# Changing an antibody against a bacterial carrier domain-containing protein

The target is a bacterial carrier domain-containing protein: MNDLRQKITVQFHETLDATDSKLLVDELKDDTVLLDSGLDSLGFAILVARLEEELEFDPFVEMEDAVYPVTFGDFIAIYERREAQE

The starting antibody Fv, numbered sequentially along each chain, is: VH: EVQLVESGGGLVKPGGSLRLSCAASGFTVSDRFMNWVRQAPGKGLEWVGRIISKLFGSPTDYAAPVKGRFTISRDDSKNTLYLQMNSLKSEDTAVYYCTTGGLSAREAFAFDYWGQGTLVTVSS VL: QSVLTQPPSVSGAPGQRVTISCTGSSSNIGGYPFVYWYQQLPGTAPKLIIYGNNKRPSGVPDRFSASKSGPSASLAITGLQAEDEADYYCQSLDLSGNYEDVFGTGTKVTVL

Folding the sequences together gives this model.
Amino acid sequence: MNDLRQKITVQFHETLDATDSKLLVDELKDDTVLLDSGLDSLGFAILVARLEEELEFDPFVEMEDAVYPVTFGDFIAIYERREAQE
Amino acid sequence: EVQLVESGGGLVKPGGSLRLSCAASGFTVSDRFMNWVRQAPGKGLEWVGRIISKLFGSPTDYAAPVKGRFTISRDDSKNTLYLQMNSLKSEDTAVYYCTTGGLSAREAFAFDYWGQGTLVTVSS
Amino acid sequence: QSVLTQPPSVSGAPGQRVTISCTGSSSNIGGYPFVYWYQQLPGTAPKLIIYGNNKRPSGVPDRFSASKSGPSASLAITGLQAEDEADYYCQSLDLSGNYEDVFGTGTKVTVL
Repeated sequence: MNDLRQKITVQFHETLDATDSKLLVDELKDDTVLLDSGLDSLGFAILVARLEEELEFDPFVEMEDAVYPVTFGDFIAIYERREAQE
Repeated sequence: EVQLVESGGGLVKPGGSLRLSCAASGFTVSDRFMNWVRQAPGKGLEWVGRIISKLFGSPTDYAAPVKGRFTISRDDSKNTLYLQMNSLKSEDTAVYYCTTGGLSAREAFAFDYWGQGTLVTVSS
Repeated sequence: QSVLTQPPSVSGAPGQRVTISCTGSSSNIGGYPFVYWYQQLPGTAPKLIIYGNNKRPSGVPDRFSASKSGPSASLAITGLQAEDEADYYCQSLDLSGNYEDVFGTGTKVTVL
């Protein structure tokens, strides 16, 4: 099991709870569109902040042409690519 | 060097409108969370609203007392933040600051750079 | 609307240590990971002195430090100097309702 993927998935659900939001799909999958997931854009910014506290890095600040991830899989991949460079 | 310069403050009657501008240099406004913060004379700091960076789709959020009356916008070609204030009330009298934070998630909701402020006085 | 509670004032002699508490709730300091601190000298705009709980911007002396535990945070100033006499505010994000930024009630630091 990918420890980073597990941390991100747990934090996603904790951020939903902290913002009084609900997951709008049965299960969070790699093809889940983030804007349809139950987190709004600000909730997503809060998720990135919570992940920076936990992981001690923010991969979006390091990207030259930061692109808003469309799916949960895209979001995970940004973190996995950053961790692999370490 | 990061600089923020507010303008557009002044005296206005209750029910009136005013538009504040914040000209930015040294950074790109669409890359940052941009905020308005106000301070009534002799009082503490009060957050007014924000526009989120383009990375997260540029949504706006407002404090309850101003929601529906104030609108934040950004002109990326002029590197300028705006606050449109409508239906002004005496309790809106304050110095208005534009502020921004940094790029990382830890810095994004900070108010790291401040302008010198512009005074809005709402009085009969 | 939520506010963060700070003592109205604290004081100390030059060279002493003072601390400023900042008490929030589970919906702000307890739920959003970062607390920020500002110094406001009379007649000036506020200045960020602590971000992300315990980080100092460039130019802020290391006698300023901060910590966070649960719904509360604390700012410490060691080696207190006359120029530290100012108003100090904590700030967090409140995750309930409208995602409002919230400031503390403010603390006046007096150097004796």

All structures and effects on binding described here are computed predictions, not laboratory measurements.

## 1. Light-chain Y32W

What does a larger aromatic ring do in CDR-L1? It is predicted to be tolerated, with no clear gain, so the starting design stays. Light-chain Tyr32 rests against target Ala49, whereas tryptophan lies against target Ile46. Heavy-chain Arg106 gains salt bridges to target Glu53 and Glu56, but light-chain Pro33 loses touch with target Ala49 and Glu53. The gains and losses may cancel.

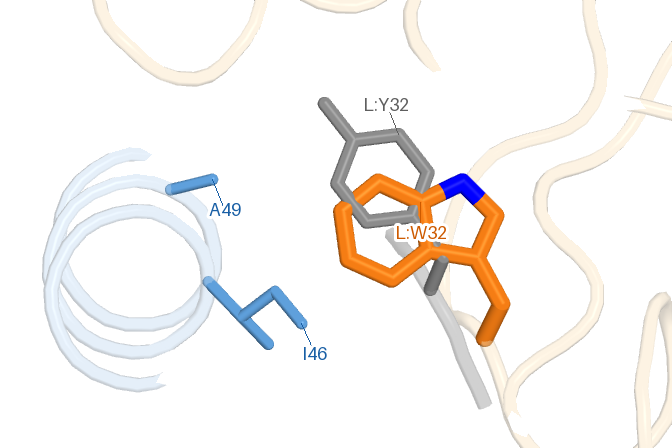
Light-chain Y32W is shown near Ile46 and Ala49, with the old side chain gray, the new one orange and target residues blue. Throughout, dashed lines are the polar contacts of just the one model drawn; some don't hold up in repeat predictions, and the text doesn't count them.

## 2. Light-chain G31I

How does a branched side chain fare in place of the neighboring glycine? This mutant is predicted to be damaging and is dropped. The backbone hydrogen bond to target Arg50 survives, and isoleucine adds contact with target Ala18, so the contacts do not explain the result. A bulky residue may suit the loop's shape poorly.

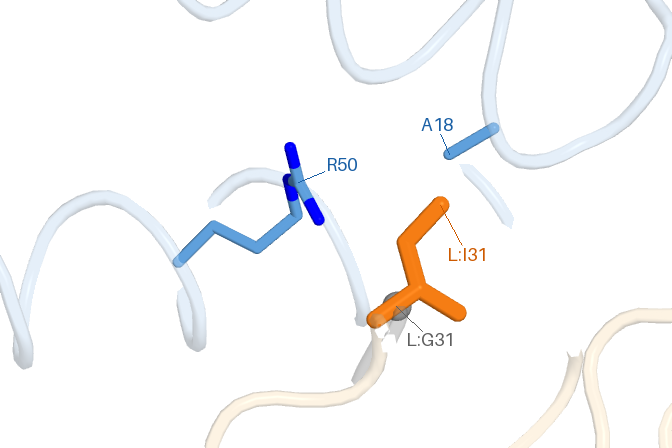
Light-chain G31I is shown with target Ala18 and Arg50.

## 3. Light-chain L93N

What if a CDR-L3 leucine becomes a polar residue of similar size? The prediction is a damaging change, and leucine stays. Light-chain Leu93 sits against target Ile46, which asparagine only grazes. Heavy-chain Phe109 and light-chain Tyr32 pick up contact with that isoleucine, but in this setting they apparently do not make up for the lost hydrophobic contact.

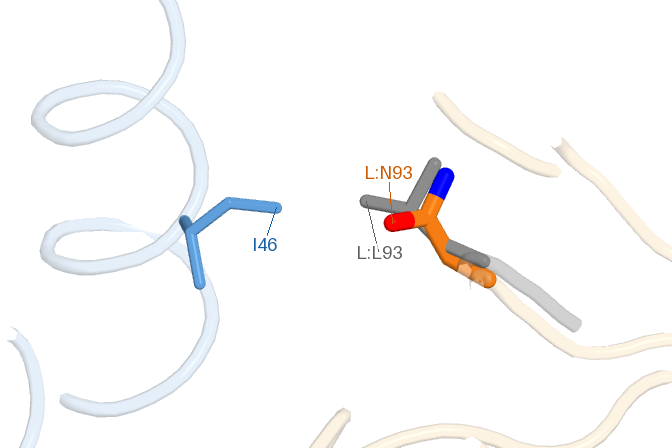
Light-chain L93N appears beside target Ile46.

## 4. Heavy-chain I52A

What comes of shortening a CDR-H2 isoleucine to alanine? The change is predicted to be advantageous, making this the best design so far. Neither side chain does more than brush target Leu42. The gains lie elsewhere: heavy-chain Phe33, Leu55 and Phe109 now meet target Leu42, Val67 and Ile46, respectively. Removing bulk may let these hydrophobic groups settle against the target.

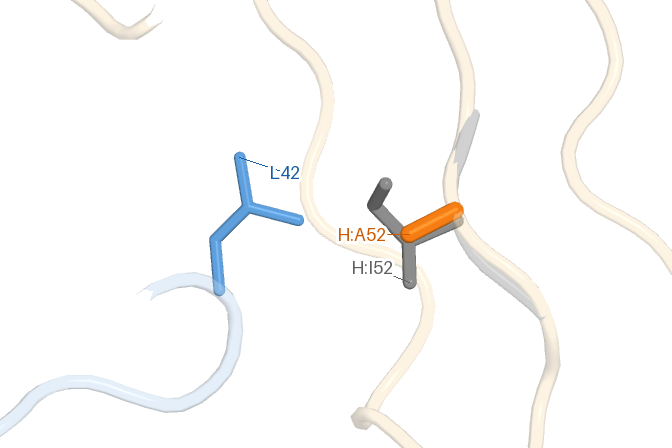
Heavy-chain I52A is drawn with target Leu42.

## 5. Heavy-chain F33R + heavy-chain A105T + light-chain Y99S

What happens when two aromatic residues become arginine and serine while an alanine becomes threonine? The combination is predicted to be severely damaging and is discarded. Heavy-chain Arg33 hydrogen-bonds to target Ser41, replacing phenylalanine's contact with Leu42. Heavy-chain Thr105 still engages target Val48 and Asp58 but loses Ala49 and Glu52. Light-chain Ser99 keeps target Leu42 while giving up Thr19, Asp40 and Ile46.

The antibody also shifts on the target. New polar contacts seem a poor exchange for the lost packing, although no single change can be blamed.

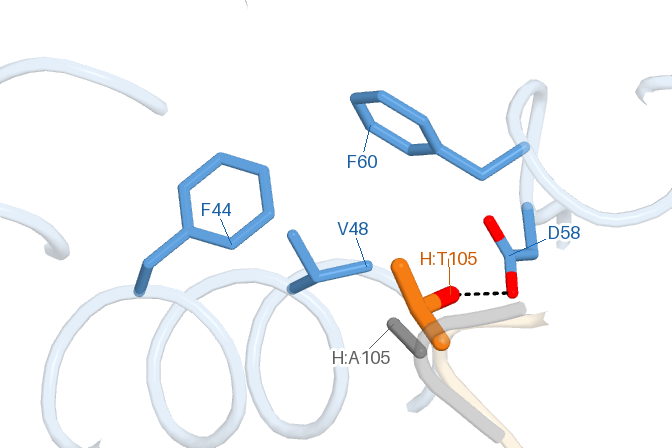
Heavy-chain A105T is shown with target Phe44, Val48, Asp58 and Phe60, with the old binder laid onto the new pose.

## 6. Heavy-chain F33Y + heavy-chain F56R + light-chain L93G

How does the interface respond to an added hydroxyl, a new charge and a deleted side chain? Together they are predicted to be highly damaging, and none is kept. Heavy-chain Tyr33 leaves target Leu42 and only skims Ala45. Heavy-chain Arg56 retains target Ala45 but loses Phe44, Val48 and the backbone hydrogen bond to Ser41. Light-chain Gly93 lets go of target Ile46. Hydrophobic contact thins along this target helix, which probably accounts for the combined effect.

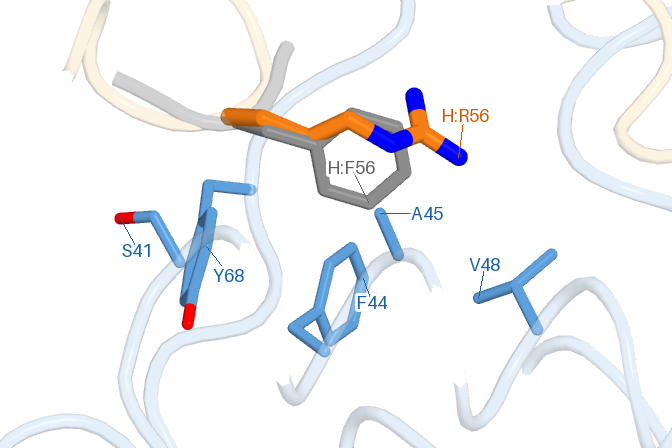
Heavy-chain F56R appears with target Ser41, Phe44, Ala45, Val48 and Tyr68.

## 7. Heavy-chain A110G + light-chain G31S + light-chain F34S

What do a glycine in CDR-H3 and two serines in CDR-L1 bring? This mutant is predicted to be advantageous, and all three changes join heavy-chain I52A. Heavy-chain position 110 has no lasting target contact before or after. Light-chain Ser31 preserves the backbone hydrogen bond to target Arg50, while light-chain Ser34 gives up phenylalanine's contacts with target Ala49 and Glu53.

Elsewhere, heavy-chain Pro59 reaches target Leu42, and heavy-chain Ser104 meets target Asp58 and hydrogen-bonds to Glu52, which loses its salt bridge with heavy-chain Arg106. The benefit may come from loops resettling, and it cannot be assigned to one change.

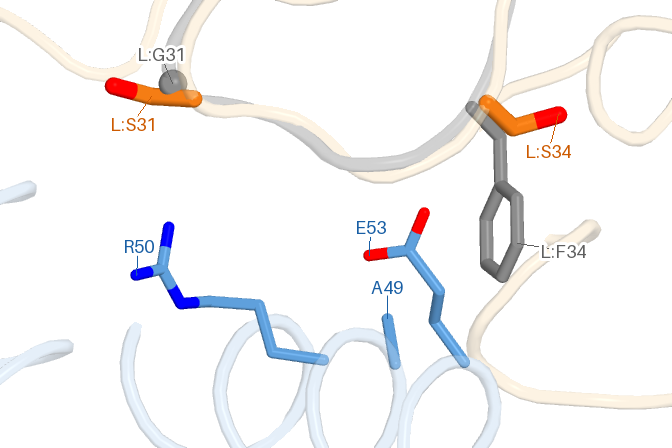
Light-chain G31S + F34S is shown with target Ala49, Arg50 and Glu53.

## 8. Heavy-chain F56T

What follows when threonine replaces the CDR-H2 phenylalanine? A damaging effect is predicted, so phenylalanine remains. The backbone still hydrogen-bonds to target Ser41, but the ring's contacts with target Phe44 and Ala45 disappear. Threonine is probably too short to cover this nonpolar patch.

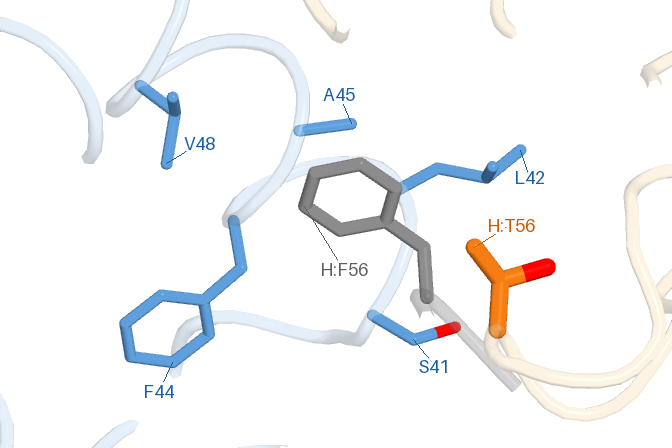
Heavy-chain F56T is drawn with target Ser41, Leu42, Phe44, Ala45 and Val48.

## 9. Light-chain L93N

How does this asparagine fare now that the surrounding loops have changed? This time it is predicted to be tolerated, though it is not adopted. Contact with target Ile46 again fades, and light-chain Tyr32 again steps in. Now light-chain Tyr99 also touches target Gly43 and hydrogen-bonds to its backbone, which may compensate. The cost of a change can depend on the rest of the design.

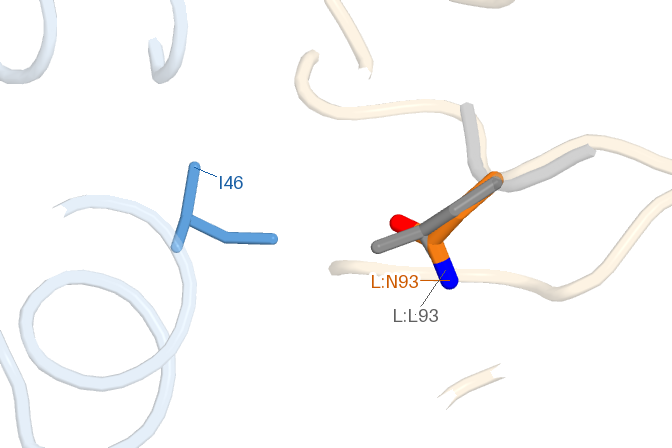
Light-chain L93N is shown next to target Ile46.

## 10. Heavy-chain L103F + heavy-chain F109L + light-chain L95I

What if three residues change shape but stay hydrophobic? The mutant is predicted to be severely damaging and is set aside. Beforehand, heavy-chain Leu103 touches target Val61, heavy-chain Phe109 covers target Leu42, Ala45 and Ile46, and light-chain Leu95 meets target Ala18 and Ile46. Afterward, the antibody cannot be placed reliably, so its contacts are unknown. Shape seems to matter at one or more of these positions.

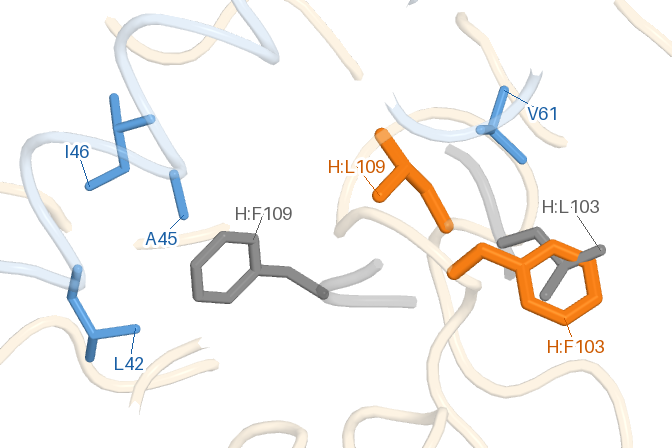
Heavy-chain L103F + F109L is laid onto the earlier design's pose beside target Leu42, Ala45, Ile46 and Val61.

## 11. Heavy-chain F33L

What does leucine do in place of the CDR-H1 phenylalanine? It is predicted to be strongly damaging, and the ring is retained. Heavy-chain Phe33 leans on target Leu42, whereas leucine finds no stable partner. Arginine and tyrosine also lose that contact in the combined mutants, suggesting that the site favors both the reach and the nonpolar tip of phenylalanine.

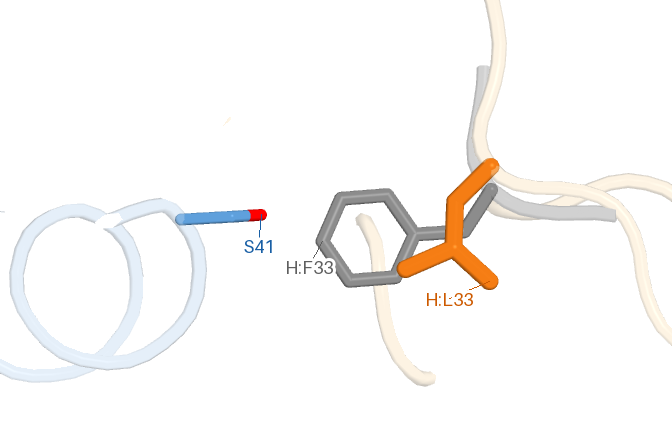
Heavy-chain F33L appears near target Ser41, with the old binder laid onto the new pose.

## 12. Heavy-chain A52I

What happens if the original isoleucine returns? The reversal is predicted to be damaging, so alanine stays. Isoleucine now presses on target Leu42, but heavy-chain Phe33 and Pro59 lose their hold on it, and light-chain Tyr99 loses its hydrogen bond to target Asp40. The larger side chain seems to gain its own contact at the expense of more useful ones.

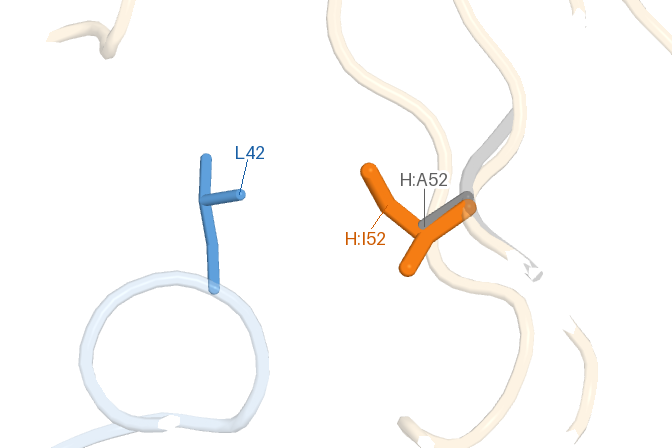
Heavy-chain A52I is shown beside target Leu42.

## 13. Heavy-chain R106Y + light-chain P33K + light-chain G97K

What results from removing a positive charge in CDR-H3 and adding lysines to the light chain? The predicted effect is highly damaging, and the changes are dropped. In the best design so far, heavy-chain Arg106 lies along target Ala49, Glu52 and Glu53, forming a salt bridge with the last. Light-chain Pro33 rests on target Ala49, Arg50 and Glu53, while light-chain Gly97 hardly reaches target Asp20. The mutant has no dependable pose, leaving the cause unresolved.

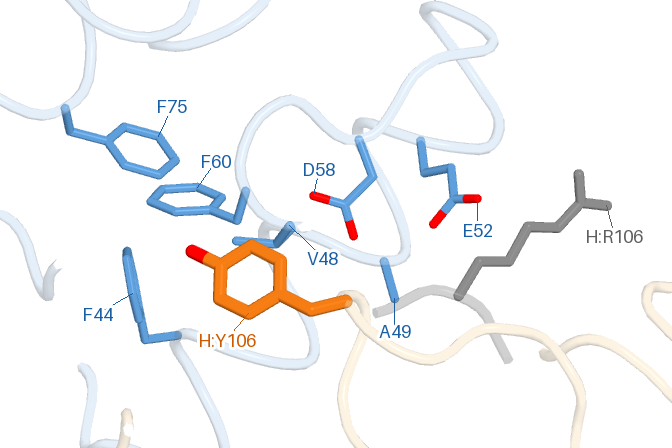
Heavy-chain R106Y is laid onto the earlier design's pose among target residues including Val48, Ala49, Glu52 and Asp58.

## 14. Light-chain Y99D

How does aspartate compare with the CDR-L3 tyrosine? It is predicted to be damaging and is not carried forward. Light-chain Tyr99 spans target Thr19, Asp40, Leu42 and Ile46 and hydrogen-bonds to Asp40. Aspartate, like serine earlier, keeps only target Leu42. Lost reach is the likely cause, and a negative charge near target Asp40 may add to it.

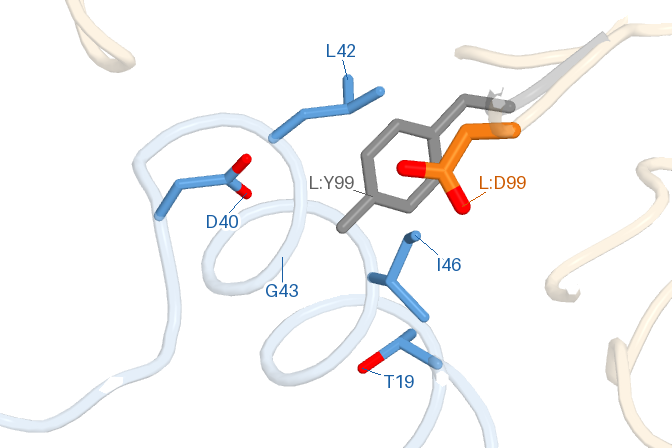
Light-chain Y99D is drawn with target Thr19, Asp40, Leu42, Gly43 and Ile46.

## 15. Heavy-chain A105G

What does removing a methyl group from CDR-H3 do here? The change is predicted to be advantageous and enters the best design so far. Glycine keeps the backbone hydrogen bond to target Asp58, but loses the one to Glu52 along with alanine's contacts with Val48 and Ala49. Meanwhile, heavy-chain Ser104 switches its hydrogen bond from target Glu52 to Asp58, and light-chain Tyr32 meets target Ala49. Glycine's flexibility may let the loop sit better against the aspartate.

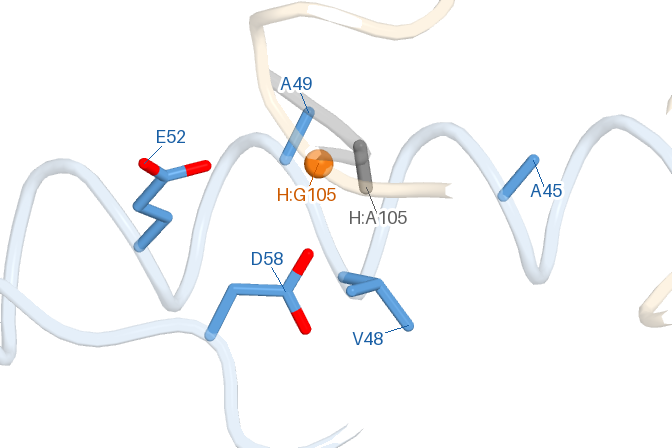
Heavy-chain A105G appears with target Ala45, Val48, Ala49, Glu52 and Asp58.

## 16. Light-chain S96I

What if a CDR-L3 serine becomes larger and hydrophobic? Isoleucine is predicted to be tolerated, making little difference, so serine stays. Serine merely brushes target Asp20, and isoleucine only skims that residue and Ala18. Light-chain Tyr99 loses contact with target Thr19. The changed position probably lies too near the edge of the interface to contribute much.

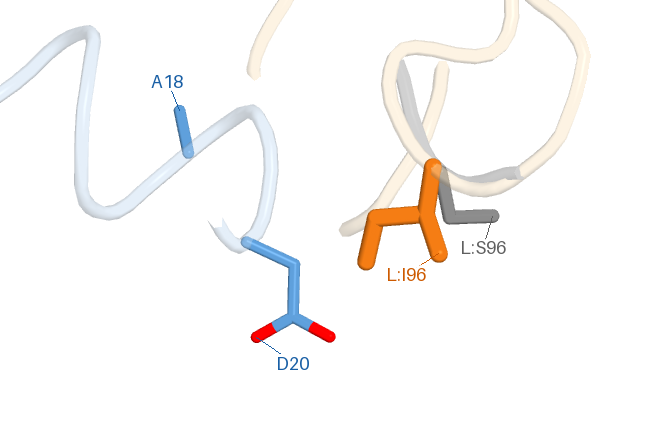
Light-chain S96I is shown with target Ala18 and Asp20.

## 17. Heavy-chain G105P

How does proline behave where glycine now sits? The prediction is that it is damaging, and glycine is kept. Proline touches target Val48, but the backbone hydrogen bond to Asp58 is gone. Heavy-chain Leu55 and Phe56 also lose target Phe60 and Val48, respectively. Proline restricts the backbone and has no amide hydrogen to donate, either of which could explain the result.

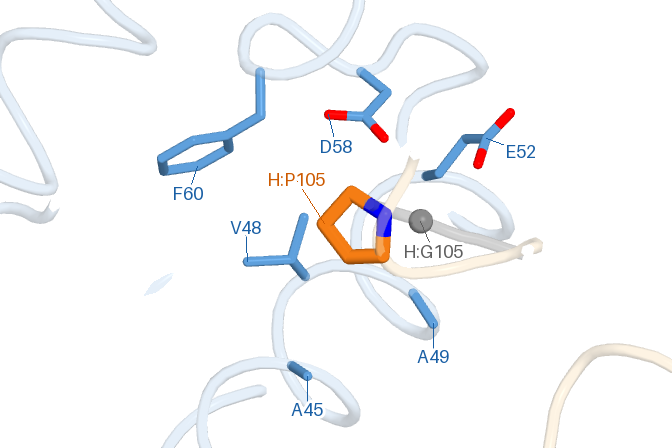
Heavy-chain G105P is drawn with target Ala45, Val48, Ala49, Glu52, Asp58 and Phe60.

## The resulting design and what the target favors

The best design overall carries heavy-chain I52A + A105G + A110G and light-chain G31S + F34S: VH: EVQLVESGGGLVKPGGSLRLSCAASGFTVSDRFMNWVRQAPGKGLEWVGRIASKLFGSPTDYAAPVKGRFTISRDDSKNTLYLQMNSLKSEDTAVYYCTTGGLSGREAFGFDYWGQGTLVTVSS VL: QSVLTQPPSVSGAPGQRVTISCTGSSSNIGSYPSVYWYQQLPGTAPKLIIYGNNKRPSGVPDRFSASKSGPSASLAITGLQAEDEADYYCQSLDLSGNYEDVFGTGTKVTVL

It is predicted to be far better than the starting antibody, and its interface is modelled with confidence.

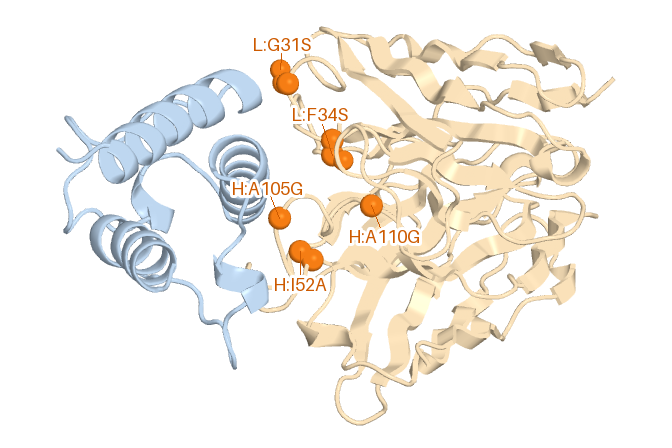
The whole final complex has the target in pale blue, the binder in pale orange and side chains that differ from the start as orange spheres.

The predictions favor aromatic cover for the target helix that begins at Ser41. Heavy-chain Phe33 meets target Leu42, heavy-chain Phe56 covers target Phe44, Ala45 and Val48, and light-chain Tyr99 spans target Leu42 and Ile46 while hydrogen-bonding to Asp40. Single changes support each of these rings. Heavy-chain Phe109 and light-chain Leu95 add nonpolar contact at target Ile46 but are tested only in combination, and the value of light-chain Leu93 there depends on context.

Around target Glu52, Glu53 and Asp58, the favored design relies more on hydrogen bonds, from heavy-chain Ser104, light-chain Asn53 and the backbones of heavy-chain Gly105 and Arg106. Small residues matter too, with alanine preferred at heavy-chain position 52 and glycine at 105.

The predictions argue against shrinking the key rings, placing isoleucine at heavy-chain position 52 or light-chain position 31, and putting proline at heavy-chain position 105. They favor large side chains where these reach the target's hydrophobic surface, and small ones where neighbors appear to need room.